# Substitutions in a minibinder against a cupin domain

The target was a cupin type-2 domain-containing protein, possibly represented by just one domain. The site consisted mostly of loops, bordered by strands and a helix, and the binder was a helical protein of 66 residues.

Target sequence: MPRIDIETLETRSGCSYPHPFKEVCLGATWRKLGDAAGLTDFGVNLVRLPPGKWASQRHWHTHEDEFVWVLEGEVVLVEDGGETVLRAGDCAAWKAGVPDGHHLQNRSGADAVYLEVGSRRPDTDACDYPDIDMVAGPDGYRHRDGRPYPED

Starting binder sequence: GVEEAAKRIDRIVRIAGESHILLYMLRRLLKKVSDEDIEELKERYKNITDYSSFERKMIMRALNER

Structure prediction before any mutation:
């Protein structure tokens, strides 16, 4: 099994969300660990989330499982049922198809670092975003009535 | 042209965080590319090593569907 040399991997950044949902997520960076080893069935990413930033808009997936493991610092996990602080060593996971919108926010004064794993179903998966008028699927980002968001 | 399409593919691959969004954005881009340029892009990306196996799989899938 080949070792992944994390320190040589490209650092990625950016966000595909339409405005106005993009700004609060800009500033996170990641390195694609699973892809470095040629994995295709799921993504494994090392994420650095700066103070005040969100990992994503709060969402749930119809067909993709998600898993996170906090390695450094802390984040707030926000779900339908409330908020939980996750610190180094803590894990969370979300089963595909369970409609409990979730995301991570960094409300601390220091970077948070976590491992993120997600399965990949590009043809069938969709995301619902409970706090905003948005869904996403194989046909892109749309309002709940089906109108597309303006493309940038 | 081919070079402009390649620049846009690179941008999409770098920013799309969801697998369905990655594939959607690639499909949308490639609908605007000429048939001649599509064939050149297929040859370019078929054996490219600049991207992960997953990224190349999505690029080639979108190209082959075109």
């Amino acid at each position: 099994m080949p070792r992944i040399d994390i320190e040589t991997l490209e650092t990625r950044s950016g966000c595909s969300y339409p405005h106005p949902f993009k700004e609060v997520c800009l500033g996170a960076t990641w390195r694609k660990l699973g892809d470095a080893a040629g994995l295709t069935d799921f993504g494994v990413n090392l994420v650095r989330l700066p103070p005040g930033k969100w990992a994503s808009q709060r969402h749930w997936h119809t067909h993709e499982d998600e898993f996170v493991w906090v390695l450094e610092g802390e984040v707030v996990l926000v779900e339908d049922g409330g908020e939980t602080v996750l610190r180094a060593g803590d894990c969370a996971a979300w089963k595909a198809g369970v409609p409990d919108g979730h995301h991570l926010q960094n409300r601390s004064g220091a970077d948070a670092v976590y491992l993120e794993v997600g399965s990949r179903r590009p043809d069938t998966d969709a995301c619902d975003y409970p706090d905003i008028d948005m869904v996403a699927g194989p046909d892109g980002y749309r309002h709940r009535d089906g109108r597309p968001y303006p493309e940038d | 042209g081919v070079e402009e399409a390649a620049k846009r593919i690179d941008r999409i691959v770098r920013i799309a965080g969801e697998s369905h969004i990655l594939l959607y954005m690639l499909r949308r881009l490639l609908k605007k590319v000429s048939d001649e340029d599509i064939e050149e892009l297929k040859e370019r990306y078929k054996n490219i090593t600049d991207y992960s196996s997953f990224e190349r799989k999505m690029i080639m899938r979108a190209l082959n569907e075109r």

All structures and binding outcomes here were computed predictions, and none was measured experimentally. Each round made substitutions in the binder and compared the result with the parent sequence, the best design up to that point.

## Round 1: p.Ile15Phe, p.Glu18Lys and p.Arg61Asp

Binder Ile15 rested on target Gly14, Cys15 and Ser16, Glu18 lay near the target's acidic Glu64 and Asp125, and Arg61 formed a salt bridge with target Asp123. With all three replaced, predicted binding was far weaker. The variant could not be placed reliably, so its contacts were unknown. A bulky ring at 15 or an acid facing Asp123 may have contributed.

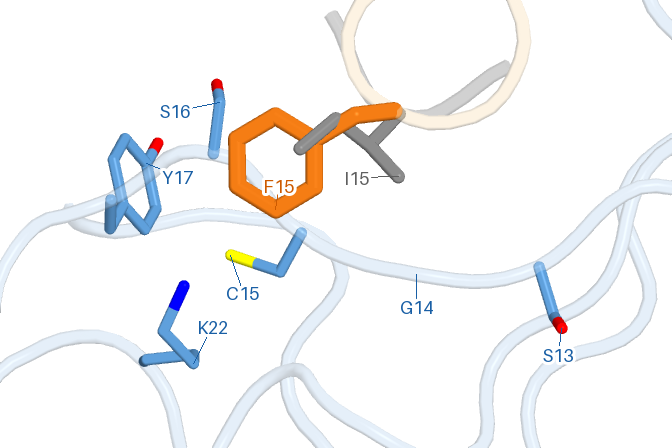
The p.Ile15Phe variant is overlaid on the parent's pose near target Gly14, Cys15 and Ser16, with the old side chain gray, the new one orange and target residues blue. Throughout, dashed lines are the polar contacts of just the one model drawn; some don't hold up in repeat predictions, and the text doesn't count them.

## Round 2: p.Arg27Lys

Binder Arg27 also formed a salt bridge with target Asp123. Predicted affinity hardly changed with lysine, and the parent sequence stayed. Lys27 made no lasting contact, suggesting that this bridge was dispensable.

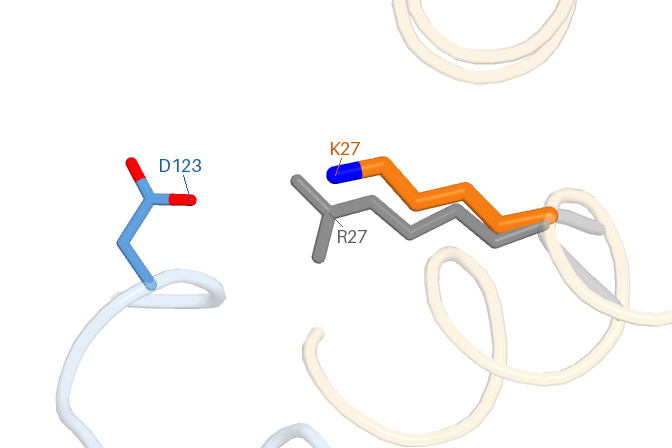
The p.Arg27Lys substitution is shown beside target Asp123.

## Round 3: p.Ala16Pro

Ala16, in a binder loop, only grazed target Ser16. The modelled interface improved, and this variant became the parent sequence. Pro16 lay against target Arg12, Ser13, Gly14 and Trp30, while binder Glu18 gained contact with target Cys127. Proline restricts the backbone and offers a nonpolar ring, so it probably both steadied the loop and filled space beside the tryptophan.

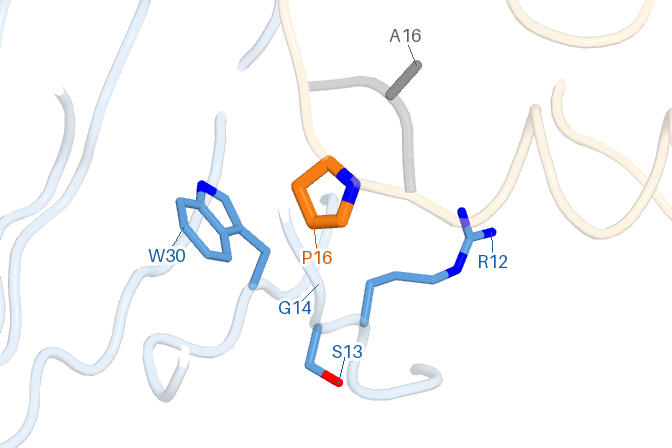
The p.Ala16Pro substitution is shown with target Arg12, Ser13, Gly14 and Trp30.

## Round 4: p.Glu18Lys, p.Glu55Arg and p.Arg61Phe

Binder Glu18 touched target His61 and Cys127, Glu55 formed salt bridges with target Arg12 and Lys32, and Arg61 paired with target Asp123. Predicted affinity decreased sharply, and the variant was discarded. Lys18 hydrogen-bonded to target His59 and His61, but Arg55 faced the like charge of Arg12, and Phe61 touched Asp123 without any charge pairing. The lost salt bridges plausibly outweighed the new bonds.

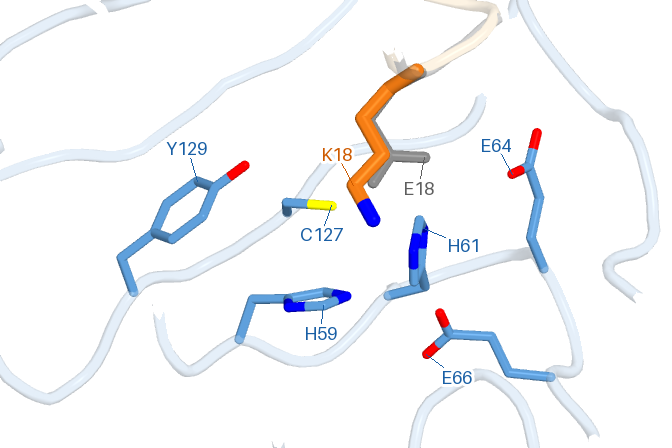
The p.Glu18Lys substitution is shown with target His59, His61 and Cys127.

## Round 5: p.Glu18Pro

Besides touching target His61 and Cys127, binder Glu18 sat near the acids Glu64 and Asp125. Proline left predicted binding about the same and was not kept. It merely brushed target Ser16 and Tyr141, so relief from repulsion may have offset the lost packing.

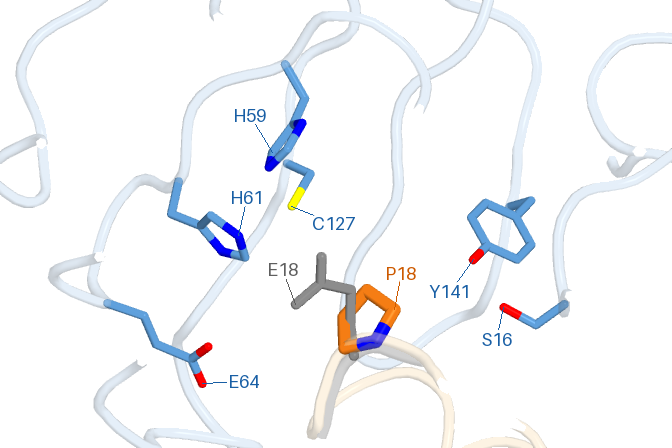
The p.Glu18Pro substitution is shown with target Ser16, His61, Cys127 and Tyr141.

## Round 6: p.Ile15Ser, p.Pro16Ala and p.Gly17Asp

Binder Ile15 covered target Cys15 and Ser16, Pro16 filled the space by target Trp30, and Gly17 had no stable partner. The modelled interface deteriorated greatly, so the parent sequence stood. All three new residues touched the target only faintly. Undoing the proline probably explained some of the loss, and shrinking Ile15 may have added to it.

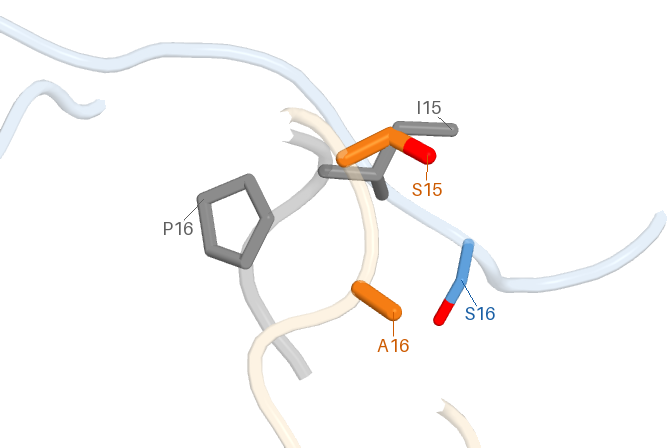
The p.Pro16Ala and p.Ile15Ser substitutions are shown near target Ser16.

## Round 7: p.Tyr24His

Binder Tyr24 lay along target Pro138, Asp139 and Gly140. Predicted affinity was essentially unchanged, and tyrosine stayed. His24 hydrogen-bonded to the Pro138 backbone and to target Glu151, perhaps compensating for its smaller ring.

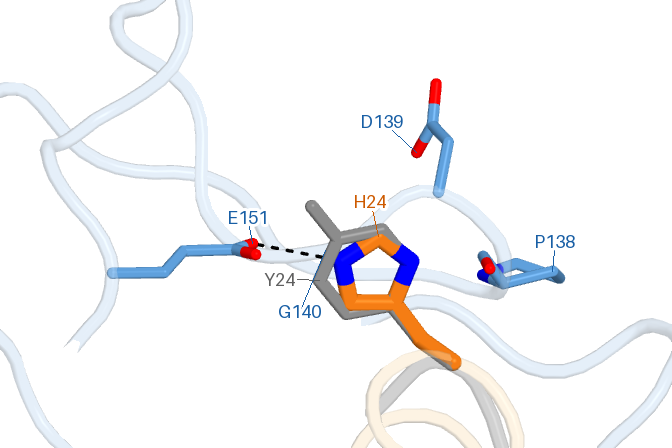
The p.Tyr24His substitution is shown with target Pro138, Asp139, Gly140 and Glu151.

## Round 8: p.Glu18Ser

Binder Glu18, lying against target His61 and Cys127, was shortened to serine. The modelled interface neither improved nor deteriorated, and the parent sequence was retained. Ser18 scarcely reached either residue, again suggesting that glutamate offered little net benefit.

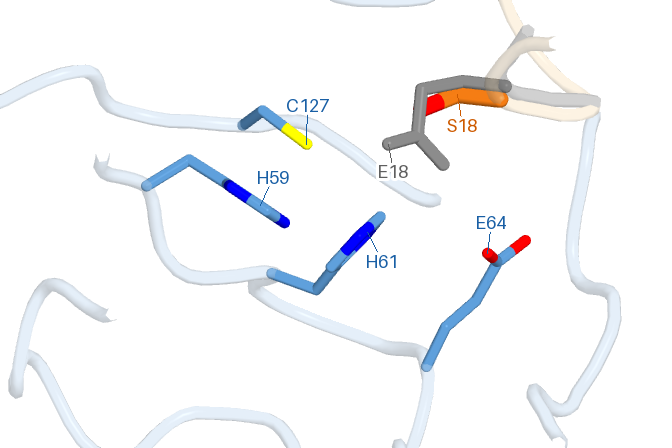
The p.Glu18Ser substitution is shown with target His61 and Cys127.

## Round 9: p.Ser53Pro

Ser53, at the start of the binder's fourth helix, touched target Gly38. Predicted binding held steady, and the substitution was not adopted. Pro53 kept that contact, consistent with proline often fitting a helix's first turn.

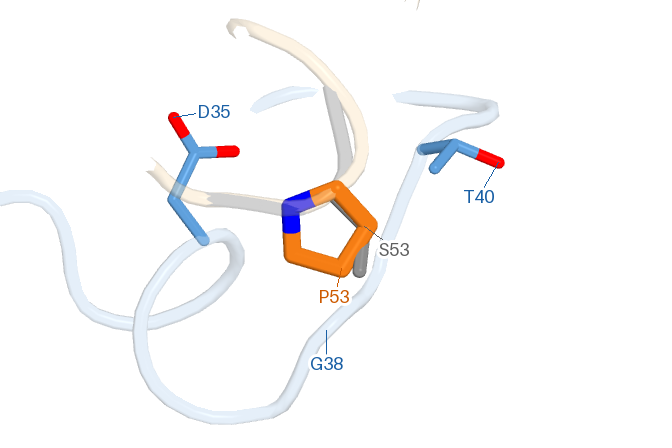
The p.Ser53Pro substitution is shown near target Asp35, Gly38 and Thr40.

## Round 10: p.Arg28Gly, p.Phe54Tyr and p.Arg61Val

Binder Arg28 and Arg61 formed salt bridges with target Glu151 and Asp123 respectively, while Phe54 rested on target Thr40 and Arg120. Predicted affinity was lower for this variant, which was dropped. Tyr54 kept the ring's contacts, but Gly28 and Val61 lost theirs, and binder Ser19 lost its hydrogen bond to target Glu64. The missing polar contacts, or a helix loosened by glycine, could have been responsible.

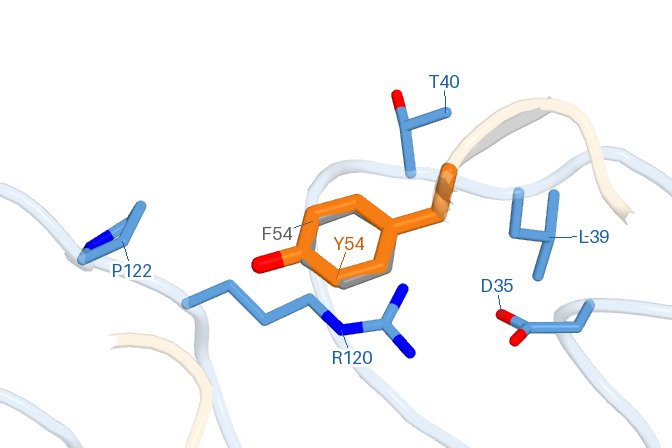
The p.Phe54Tyr substitution is shown with target Thr40 and Arg120.

## Round 11: p.Arg28Val, p.Ser53His and p.Lys57Asn

Binder Arg28 paired with target Glu151, Ser53 touched target Gly38, and Lys57 had no consistent contact. Little changed in predicted affinity, and the parent sequence remained. Val28 still touched Glu151, His53 met Gly38, and Asn57 skimmed target Thr40. The Glu151 salt bridge therefore appeared nonessential.

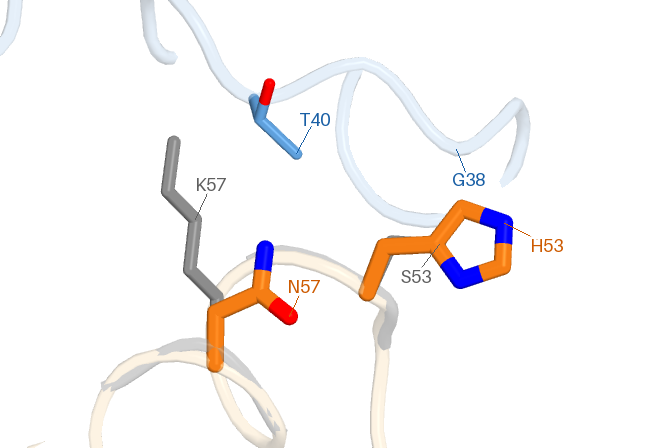
The p.Ser53His and p.Lys57Asn substitutions are shown with target Gly38 and Thr40.

## Round 12: p.Gly17Gln, p.Tyr24His and p.Ser53Glu

Binder Gly17 lacked a steady partner, Tyr24 lay along target Pro138 to Gly140, and Ser53 met target Gly38. Predicted affinity increased, and all three substitutions entered the parent sequence. Gln17 hydrogen-bonded to target Ser16, His24 bonded to the Pro138 backbone, and Glu53 rested on target Thr40. Histidine alone had been neutral, which pointed toward the other substitutions or the combination, without singling one out.

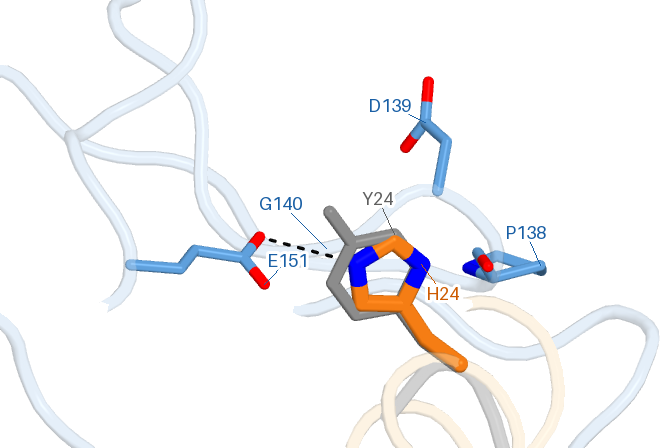
The p.Tyr24His substitution is shown beside target Pro138, Asp139 and Gly140.

## Round 13: p.His20Ala

Binder His20 hydrogen-bonded to target Asp125 and nestled among Pro122, Ala126, Ala136 and Gly137. Predicted binding was about as strong with alanine, which was not kept. Ala20 retained only Pro122 and Gly137, while binder Ile21 reached Ala136. The contacts did not fully explain this tolerance.

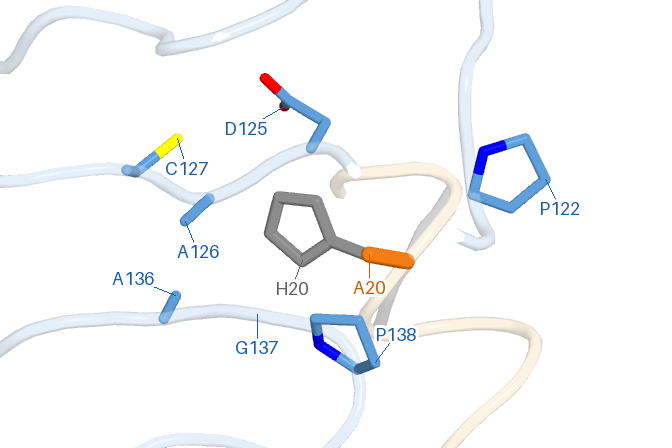
The p.His20Ala substitution is shown with target Pro122, Asp125, Ala136 and Gly137.

## Round 14: p.Arg61Lys

Binder Arg61 paired with target Asp123. The modelled interface was comparable with lysine, so arginine remained. Lys61 preserved the salt bridge, suggesting that either positive side chain could serve.

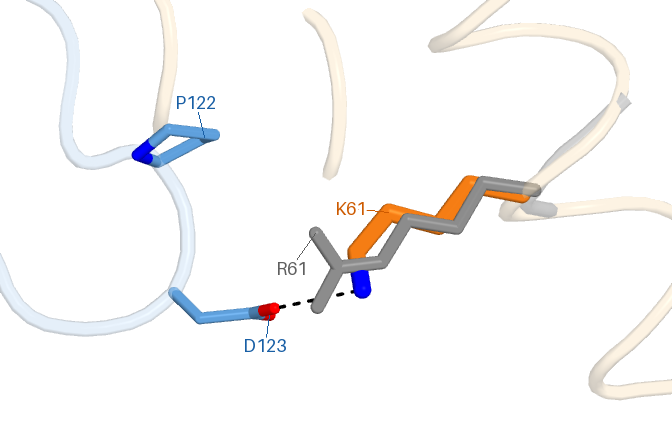
The p.Arg61Lys substitution is shown with target Pro122 and Asp123.

## Round 15: p.Met25Lys

Binder Met25 made only glancing contact with target Ser16. No clear shift in predicted affinity followed, and the parent sequence stood. Lys25 remained peripheral, near target Ser16 and Glu151. The binder's Gln17 hydrogen bond and Arg28 salt bridge disappeared, so neither seemed indispensable.

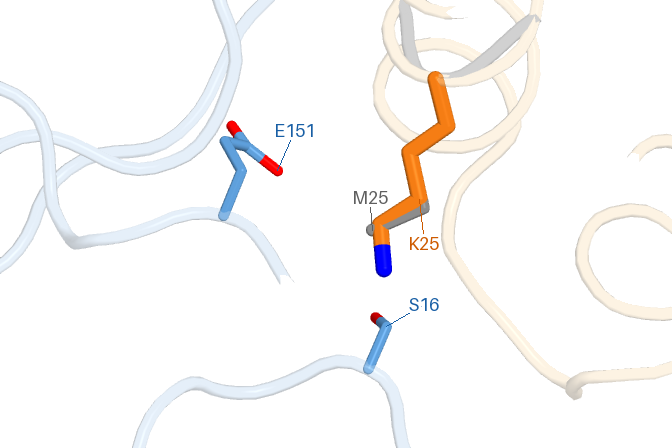
The p.Met25Lys substitution is shown with target Ser16 and Glu151.

## Round 16: p.Ile15Leu, p.Phe54Tyr and p.Glu55Ile

Binder Ile15 lay on target Cys15 and Ser16, Phe54 on target Thr40 and Arg120, and Glu55 bridged target Arg12 and Lys32. Predicted affinity was much lower, and the variant was set aside. Tyr54 kept its contacts, but Leu15 made only light contact and Ile55 formed no salt bridges. As in round 4, losing the acid at 55 was a likely cause, though looser packing at 15 could have contributed.

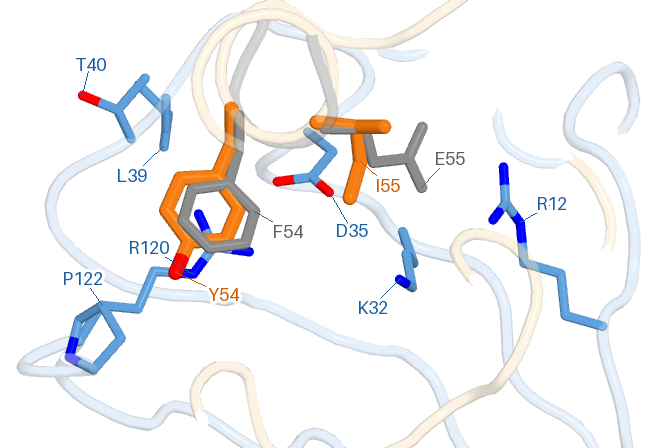
The p.Phe54Tyr and p.Glu55Ile substitutions are shown with target Arg12, Lys32, Thr40 and Arg120.

## Round 17: p.Ile15Asn, p.Leu23Lys and p.His24Leu

Binder Ile15 covered target Cys15 and Ser16, Leu23 grazed target Pro122 and Asp123, and His24 bonded to the backbone of target Pro138. The set gave weaker predicted binding and was not carried forward. Asn15 hydrogen-bonded to the Cys15 backbone and Lys23 paired with Asp123, but Leu24 hardly met the target. The new polar contacts apparently could not replace the packing lost at 15 and 24.

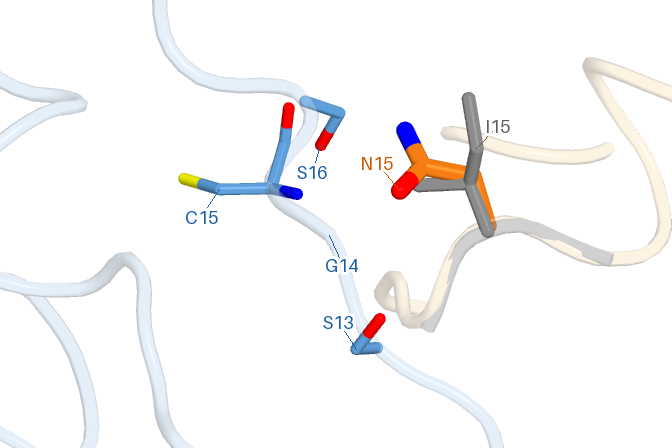
The p.Ile15Asn substitution is shown with target Gly14, Cys15 and Ser16.

## Round 18: p.Ser19Leu, p.His20Pro and p.His24Tyr

Binder Ser19, His20 and His24 hydrogen-bonded to target Glu64, Asp125 and Pro138 respectively. Predicted affinity stayed level, leaving the parent sequence in place. Leu19 made only slight contacts, Pro20 lay against target Asp125 to Cys127 and Ala136, and Tyr24 covered Pro138 to Gly140. Ring packing and a new bond from the binder's Pro16 backbone to target Lys32 may have offset the lost hydrogen bonds.

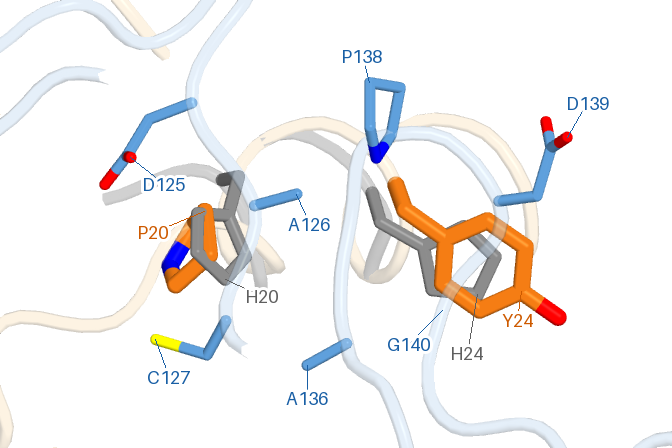
The p.His20Pro and p.His24Tyr substitutions are shown with target Asp125 to Cys127 and Pro138 to Gly140.

## Round 19: p.Ile15Val

Binder Ile15 sat against target Cys15 and Ser16. Valine made no appreciable difference to predicted binding and was not adopted. It kept both contacts, perhaps because, like isoleucine, it is nonpolar and branches next to the backbone.

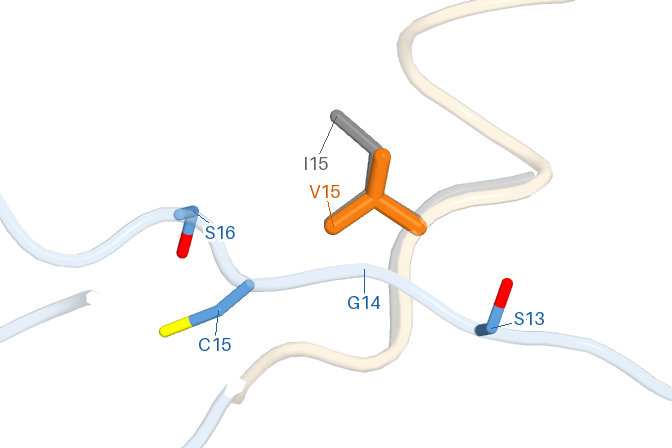
The p.Ile15Val substitution is shown with target Cys15 and Ser16.

## What the predictions favored

The best design came from round 12 and carried p.Ala16Pro, p.Gly17Gln, p.Tyr24His and p.Ser53Glu. Its interface was modelled with confidence, and its predicted binding was far stronger than that of the starting binder.

Final binder sequence: GVEEAAKRIDRIVRIPQESHILLHMLRRLLKKVSDEDIEELKERYKNITDYSEFERKMIMRALNER

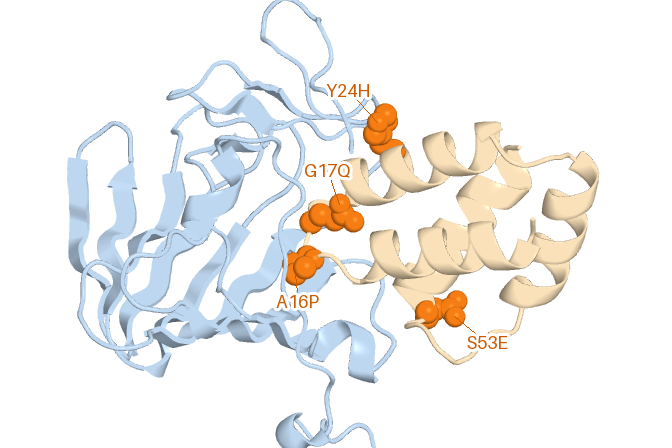
The whole final complex is shown with the target pale blue, the binder pale orange and side chains that differ from the start as orange spheres.

The predictions most clearly favored proline at binder position 16, beside target Trp30, the only substitution that helped on its own. They also favored isoleucine or valine at 15 against target Cys15 and Ser16, glutamate at 55 facing target Arg12 and Lys32, and arginine or lysine at 61 facing target Asp123. Histidine or tyrosine suited position 24 along the target's Pro138 loop. Gln17 and Glu53 were favored only as part of a set, and Phe54 lay against target Thr40 and Arg120 without ever being tested alone. Binder positions 18, 20, 25, 27, 28 and 53 tolerated at least some change.

The predictions argued against removing the charges at 55 and 61, placing phenylalanine, leucine or a polar residue at 15, or giving up the ring at 24. Those warnings came from combined substitutions, so each individual penalty remained uncertain.